Substitutions in an antibody Fv designed against cell division protein ZapA

The target is cell division protein ZapA from Bacteroidota: MDATQKIKINVVVAERSYRITVNSSDEEKVRKAVDLVNQNVKRNKENNVYRDFQDLLSMSCLQFATENVKYEADHTYRDQCLEQKLEELSALLDENLDS

The starting Fv, numbered sequentially along each chain, is: VH: QVQLKESGPGLVQPSQTLSLTCTVSGFSHTIYMDNWVRQATGRGLEWMGGVYQVGMAFYNSALKSRLTITRDTSKSQVFLKMHSLQSEDTATYYCARTTFNFDQFILKMGAWGQGTTVTVSS VL: DIQMTQSPASLSASLGETVTIECRASEDIRKVLAWYQQKPGKSPQLLIYNANKLETGVPSRFSGSGSGTQYSLKINSLQSEDVASYFCQHHVFSLATFGGGTKLELK

The two are predicted to dock like this:
Amino acid sequence: MDATQKIKINVVVAERSYRITVNSSDEEKVRKAVDLVNQNVKRNKENNVYRDFQDLLSMSCLQFATENVKYEADHTYRDQCLEQKLEELSALLDENLDS
Amino acid sequence: QVQLKESGPGLVQPSQTLSLTCTVSGFSHTIYMDNWVRQATGRGLEWMGGVYQVGMAFYNSALKSRLTITRDTSKSQVFLKMHSLQSEDTATYYCARTTFNFDQFILKMGAWGQGTTVTVSS
Amino acid sequence: DIQMTQSPASLSASLGETVTIECRASEDIRKVLAWYQQKPGKSPQLLIYNANKLETGVPSRFSGSGSGTQYSLKINSLQSEDVASYFCQHHVFSLATFGGGTKLELK
Repeated sequence: MDATQKIKINVVVAERSYRITVNSSDEEKVRKAVDLVNQNVKRNKENNVYRDFQDLLSMSCLQFATENVKYEADHTYRDQCLEQKLEELSALLDENLDS
Repeated sequence: QVQLKESGPGLVQPSQTLSLTCTVSGFSHTIYMDNWVRQATGRGLEWMGGVYQVGMAFYNSALKSRLTITRDTSKSQVFLKMHSLQSEDTATYYCARTTFNFDQFILKMGAWGQGTTVTVSS
Repeated sequence: DIQMTQSPASLSASLGETVTIECRASEDIRKVLAWYQQKPGKSPQLLIYNANKLETGVPSRFSGSGSGTQYSLKINSLQSEDVASYFCQHHVFSLATFGGGTKLELK
């Protein structure tokens, strides 16, 4: 099957069924994402710190969004550290080649 | 450690609007909500409302019609604005931070400011 | 909205006694209940969360219990620094509610 071909799949997200269209190459990743959301909603439901189902969904959304912001910040920092290390190595190499 | 400090006018006239500021120092690594809680002299604690770091606010239904809670994340400040003040609004006003540890599913209102006293007098 | 009813409103006890403070919720709150201590002129301080979990730094003479709609705070071997007001609280993602408070005094 062509990896860029679009297919329709059925998924259950937070106890509601959806039919969604995805690239065939993304099906496994999408199903994994659905499983993670459902696991998170189930954990929140078992811990009693919510008033209603809207609270459960808001808690899950905030958790995933917070982790995403954290990962983006960490990724940016590591990229800057790598660039600095490469500049230091380049300078060290230039110094030793010139001498 | 998070530290909170309330500031605002000590004396306000009836029917006016109260404006309070909570200045927060320190950092929370979890999801948090900053709350306003008040206590009239000789009375109990009353949760007024709170605002999450993303600006999502929740209110005590009894106060909701005249209360707005907002934040400025760039200055680490939380604001309370309450319209149509009456004498029964005379109280000490606290800001307090709730942290929500999602890994352990623990919700704690563990950090409190020292409070600021507001008197509403005619 | 959930209502929290606390009893007694005031309590006098002697040093070394055991005291119990009650908190009733208008519906099942599934152990989502905290206890706070407020010493005169000071801000409230968290003692117990999730009905029976002791906050760090709180003396072990404090304990919490309960389930459903009925909860208790117990102070064993009362000491002079325990003179304070005590509040129960139900706090979830979208709201918080305090009980009316219990003022504890020494005899």

All structures and binding outcomes here are computed predictions, and nothing has been measured.

Light F93M with light S94I is predicted to be unfavorable for binding. The pair removes an aromatic ring and a hydroxyl from CDR-L3. Neither this mutant nor the starting design is placed reliably on ZapA, so contacts cannot explain the decline. The starting design remains the baseline.

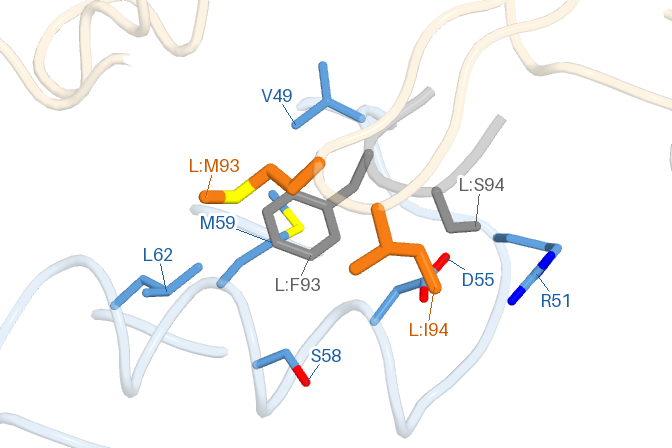
Light F93M and S94I near target V49, R51, D55, S58, M59 and L62, with old side chains gray, new ones orange and target residues blue. Throughout, dashed lines are the polar contacts of just the one model drawn; the description keeps to bonds found in a majority of the models.

Once heavy Y52T, light R30K and light V92I are made, the predicted interaction is strengthened, and a defined binding mode emerges. Light I92 in CDR-L3 lies against target loop residues V49, Y50 and R51, light K30 in CDR-L1 meets target N48, and heavy T52 in CDR-H2 grazes target L62. Isoleucine's extra carbon may help cover the loop, but no substitution is isolated. All three enter the baseline.

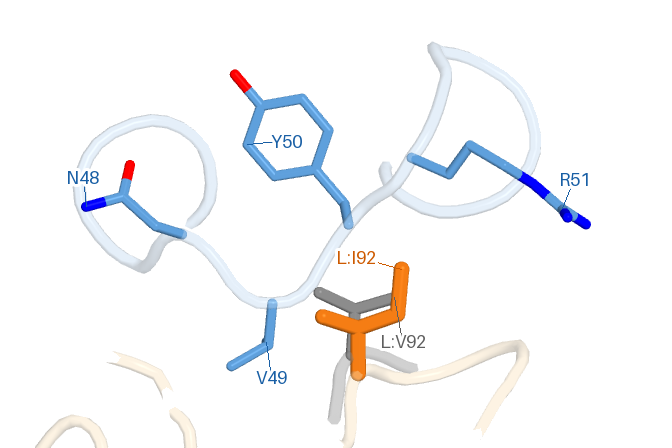
Light V92I beside target N48, V49, Y50 and R51.

The next mutant carries heavy F102Y and light F93W, and is modelled as a far looser binder than the baseline. Heavy F102 in CDR-H3 contacts target V49, M59 and Q63, while light F93 covers target D55, S58, M59 and L62. Larger, more polar rings may fit poorly around these hydrophobic residues. The mutant has no dependable placement and is dropped.

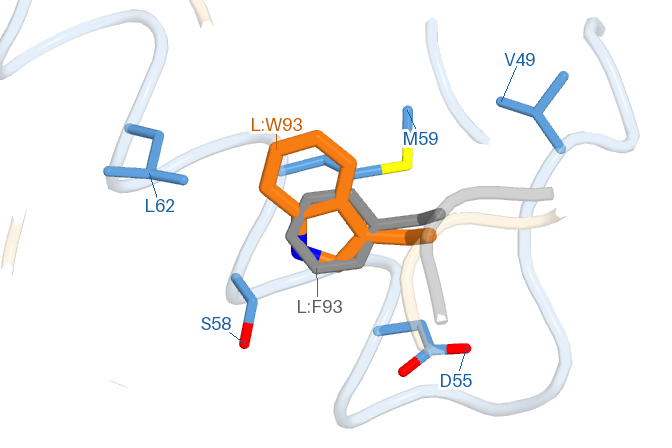
Light F93W among target V49, D55, S58, M59 and L62.

Heavy T52F with heavy F105I is computed to be unfavorable for binding. A bulky ring replaces the threonine that skims target L62, and CDR-H3 loses the ring resting on target R43, E46 and N47. The binding mode becomes uncertain, as it is with tyrosine at heavy 52, hinting that this position prefers something small. The baseline stands.

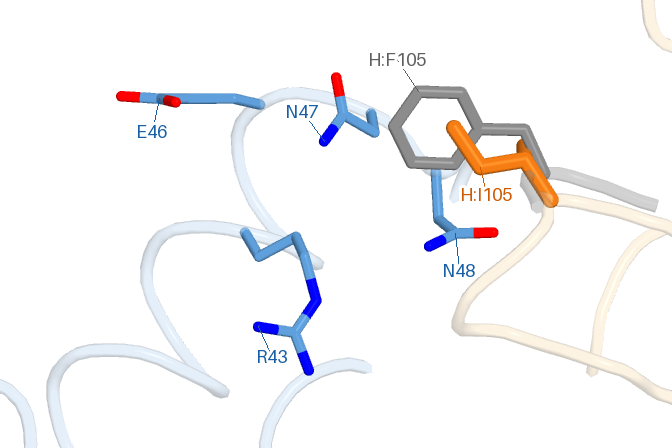
Heavy F105I near target R43, E46, N47 and N48.

With heavy M56S and light S94H in place, the modelled interaction is severely undermined. In the baseline, heavy M56 in CDR-H2 leans on target S58 and L62, and light S94 hydrogen-bonds to target D55. Losing either interaction could explain why the mutant finds no clear orientation. Neither substitution is kept.

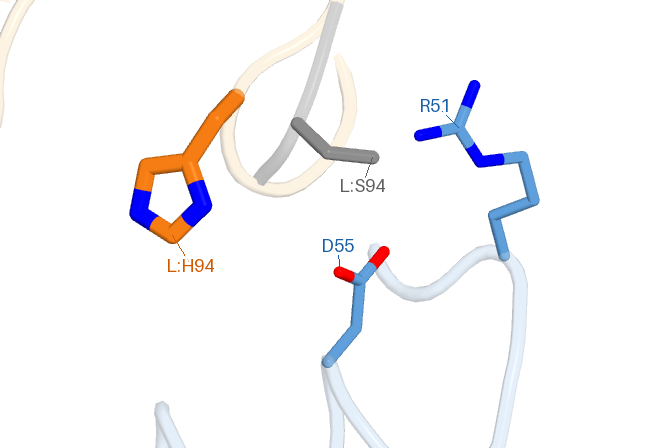
Light S94H laid onto the baseline pose, near target R51 and D55.

Pairing heavy F102R with heavy F105Y gives a much weaker predicted binder. The first puts a charge where a ring meets target V49 and M59, which is plausibly costly, and the second adds a hydroxyl near target R43, E46 and N47. The new contacts cannot be assigned reliably, and the baseline is unchanged.

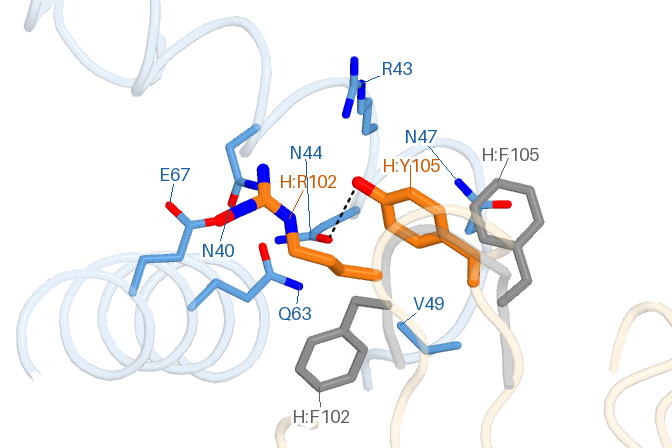
Heavy F102R and F105Y near target R43, N44, N47, V49 and Q63.

The combination of heavy F105W, light S94K and light L95I is predicted to be strongly unfavorable. It enlarges the ring beside target N47, replaces the serine bonded to target D55, and reshapes the leucine against target R51. Although lysine could in principle pair with aspartate, no convincing complex forms, and the mutant is set aside.

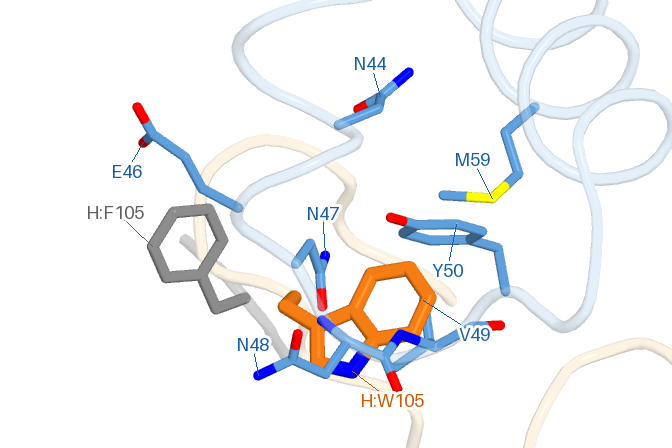
Heavy F105W laid onto the baseline pose, near target E46, N47, N48 and V49.

Once heavy I31Y and heavy F105N are introduced, the computed interaction is strengthened. Heavy Y31 in CDR-H1 keeps isoleucine's contacts with target L62, Q63 and T66 and adds a hydrogen bond to target E67, a plausible source of the gain. Heavy N105 meets target N48 in place of R43, E46 and N47, and the backbone hydrogen bond of heavy F102 moves from target N47 to N48. Either substitution may contribute, and both join the baseline.

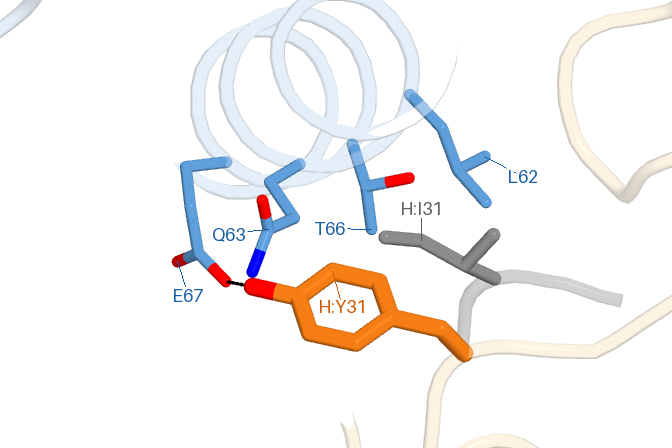
Heavy I31Y beside target L62, Q63, T66 and E67.

A mutant bearing heavy Y31W and light I92L is expected to bind far more loosely. Tryptophan lacks the hydroxyl suited to target E67, and leucine moves the side-chain branch beside target V49 and R51. Both look conservative, yet together they leave the Fv's position unresolved. The baseline stays.

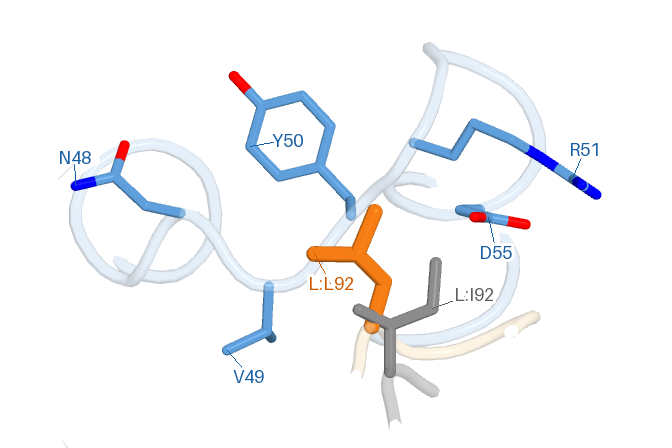
Light I92L near target N48, V49, Y50, R51 and D55.

Heavy Y31F, F102L and N105F together are highly unfavorable for predicted binding. They remove the hydroxyl facing target E67 and the ring lying on target N48, M59, L62 and Q63, while restoring bulk near N48. An earlier baseline accommodates heavy F105, so the other two are likelier causes of the lost binding mode. None is retained.

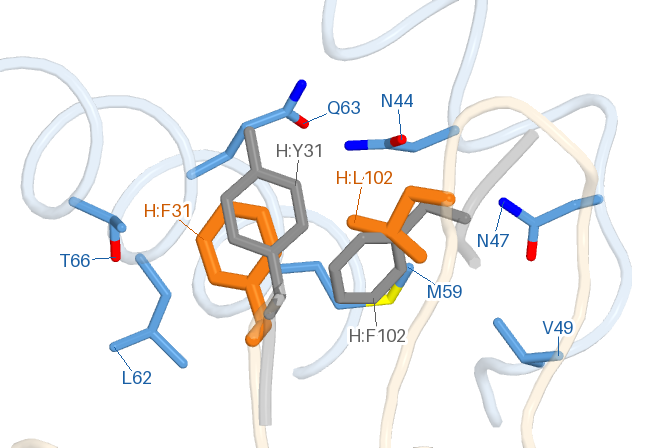
Heavy F102L and Y31F near target V49, M59, L62, Q63 and T66.

When heavy F102L, heavy N105V and light L95R are made, the predicted interaction is greatly undermined. The CDR-H3 ring is again lost, a nonpolar side chain replaces the amide by target N48, and a positive charge replaces the leucine beside target R51. Poorer packing or repulsion may be responsible, but the structure is too uncertain to tell. The baseline holds.

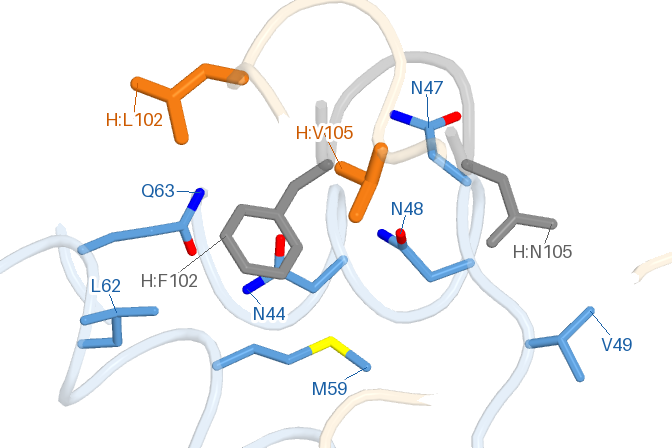
Heavy F102L and N105V laid onto the baseline pose, near target N47, N48, M59, L62 and Q63.

Combining light V32A with light F93I yields a tighter predicted binder. Light A32 in CDR-L1 still touches target V49, while light I93 keeps target S58 and M59 and exchanges L62 for D55. CDR-H2 also gains contacts, with heavy Q53, M56 and F58 reaching target T66, C61 and S58, respectively. Smaller light-chain residues may let the Fv settle closer to the helix. This mutant becomes the baseline.

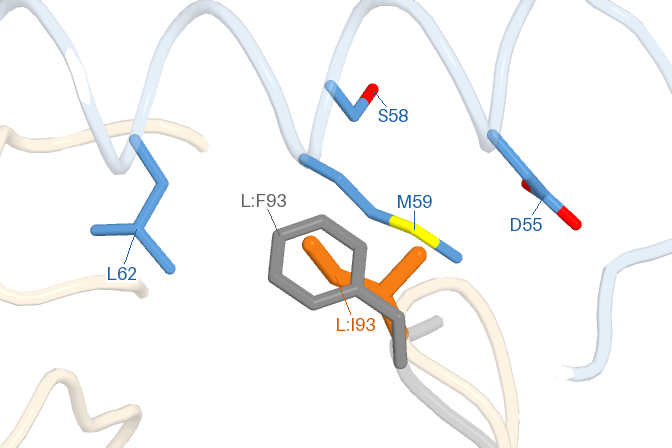
Light F93I beside target D55, S58, M59 and L62.

Heavy N101Y with light S94N is modelled as very unfavorable for binding. Heavy N101 in CDR-H3 only brushes target N48, whereas light S94 hydrogen-bonds to target D55. The mutant has no settled orientation, perhaps because tyrosine crowds the loop or asparagine cannot reproduce serine's short bond. It is not carried forward.

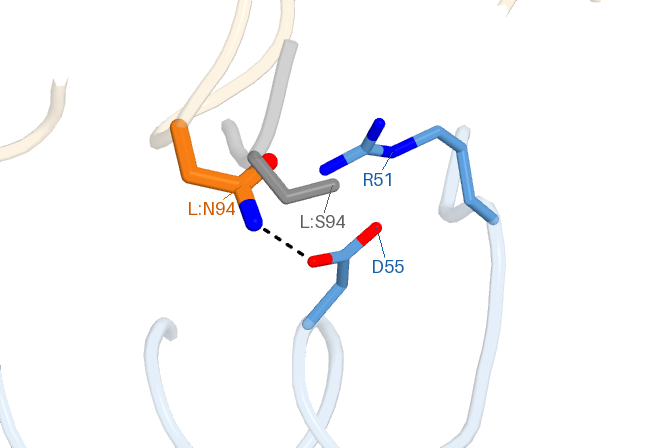
Light S94N near target R51 and D55.

After heavy H29D, heavy L107Q and light L95A are made, the predicted interaction is preserved at about the baseline level. Heavy 29 in CDR-H1 only grazes target K70 as either residue, and heavy 107 in CDR-H3 has no persistent contact. Light A95 gives up most of leucine's contact with target R51, while heavy N105 gains a hydrogen bond to the target V49 backbone. The baseline is kept.

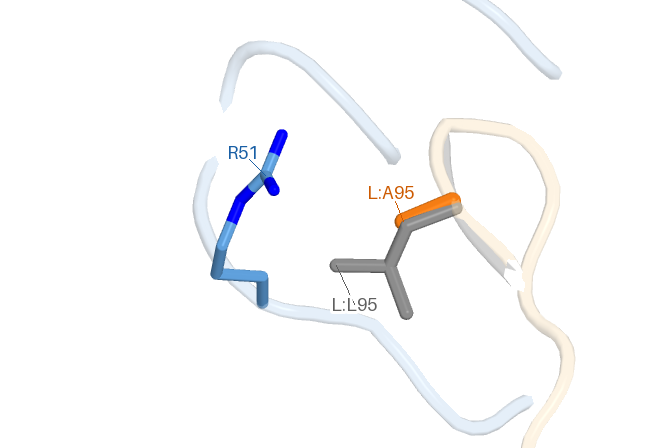
Light L95A beside target R51.

Heavy H29D and L107Q alone give a binder predicted to be about as tight as the baseline, which again stays. The aspartate still only skims target K70, the glutamine remains unengaged, and the new heavy N105 hydrogen bond recurs without evident benefit. Comparison with the previous mutant suggests that light L95A costs little.

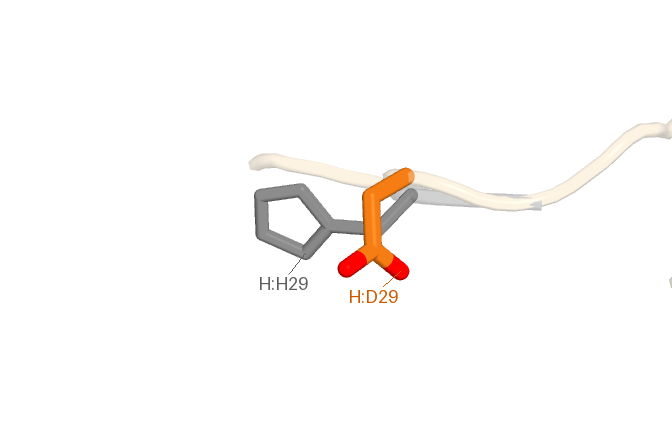
Heavy H29D, with no target residue close enough to draw.

Heavy F58S with light I93L is predicted to be unfavorable for binding. The complex remains defined, but the serine loses the ring's contact with target S58, and the leucine keeps target S58 and M59 without reaching D55. Heavy V54 and F100 also lose contact with target L62, suggesting a looser fit along the helix. Neither substitution is adopted.

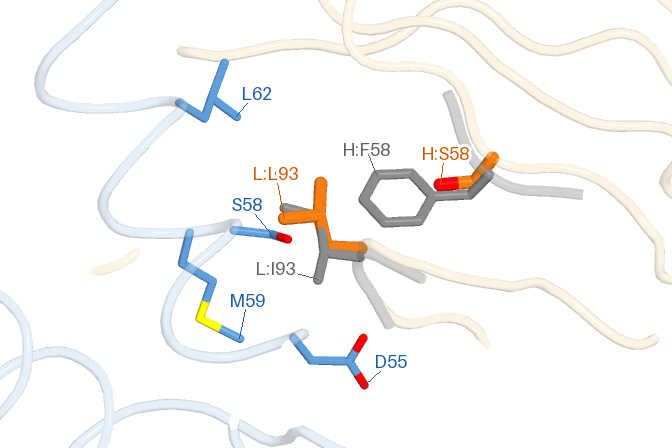
Light I93L and heavy F58S near target D55, S58, M59 and L62.

The best design carries heavy I31Y, Y52T and F105N with light R30K, V32A, V92I and F93I. It is predicted to bind far better than the start, with moderate confidence in the interface. Its sequence is: VH: QVQLKESGPGLVQPSQTLSLTCTVSGFSHTYYMDNWVRQATGRGLEWMGGVTQVGMAFYNSALKSRLTITRDTSKSQVFLKMHSLQSEDTATYYCARTTFNFDQNILKMGAWGQGTTVTVSS VL: DIQMTQSPASLSASLGETVTIECRASEDIKKALAWYQQKPGKSPQLLIYNANKLETGVPSRFSGSGSGTQYSLKINSLQSEDVASYFCQHHIISLATFGGGTKLELK

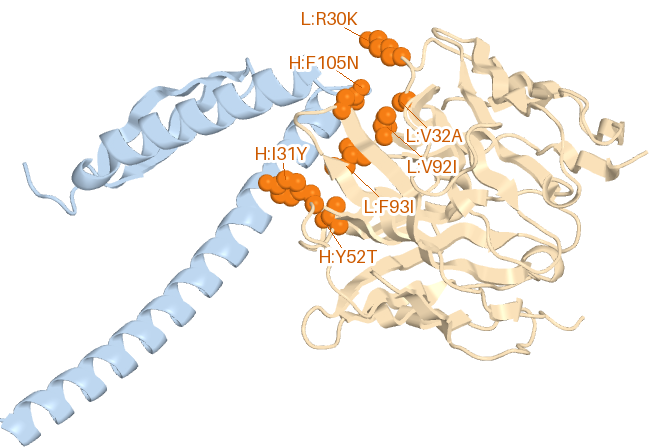
The whole final complex, with ZapA pale blue, the Fv pale orange and side chains that differ from the start as orange spheres.

The predictions favor broad, largely nonpolar coverage of the target helix from S58 to T66, centered on L62 and supplied by heavy Y31, T52, Q53, V54, M56, F58, F100 and F102. Hydrogen bonds flank this patch, from tyrosine at heavy 31 to target E67 and from serine at light 94 to target D55. The target stretch from N47 to R51 is met by asparagine at heavy 105, phenylalanine at heavy 102, and lysine, alanine and isoleucine at light 30, 32 and 92. Isoleucine at light 93 spans target D55, S58 and M59.

The predictions disfavor mutants that replace heavy Y31, heavy F102 or light S94, shrink heavy M56 or F58 to serine, put a ring at heavy 52, or swap either CDR-L3 isoleucine for leucine. Each of these changes comes with others, so individual blame remains an inference. Heavy H29D, heavy L107Q and light L95A appear tolerated but offer no predicted gain.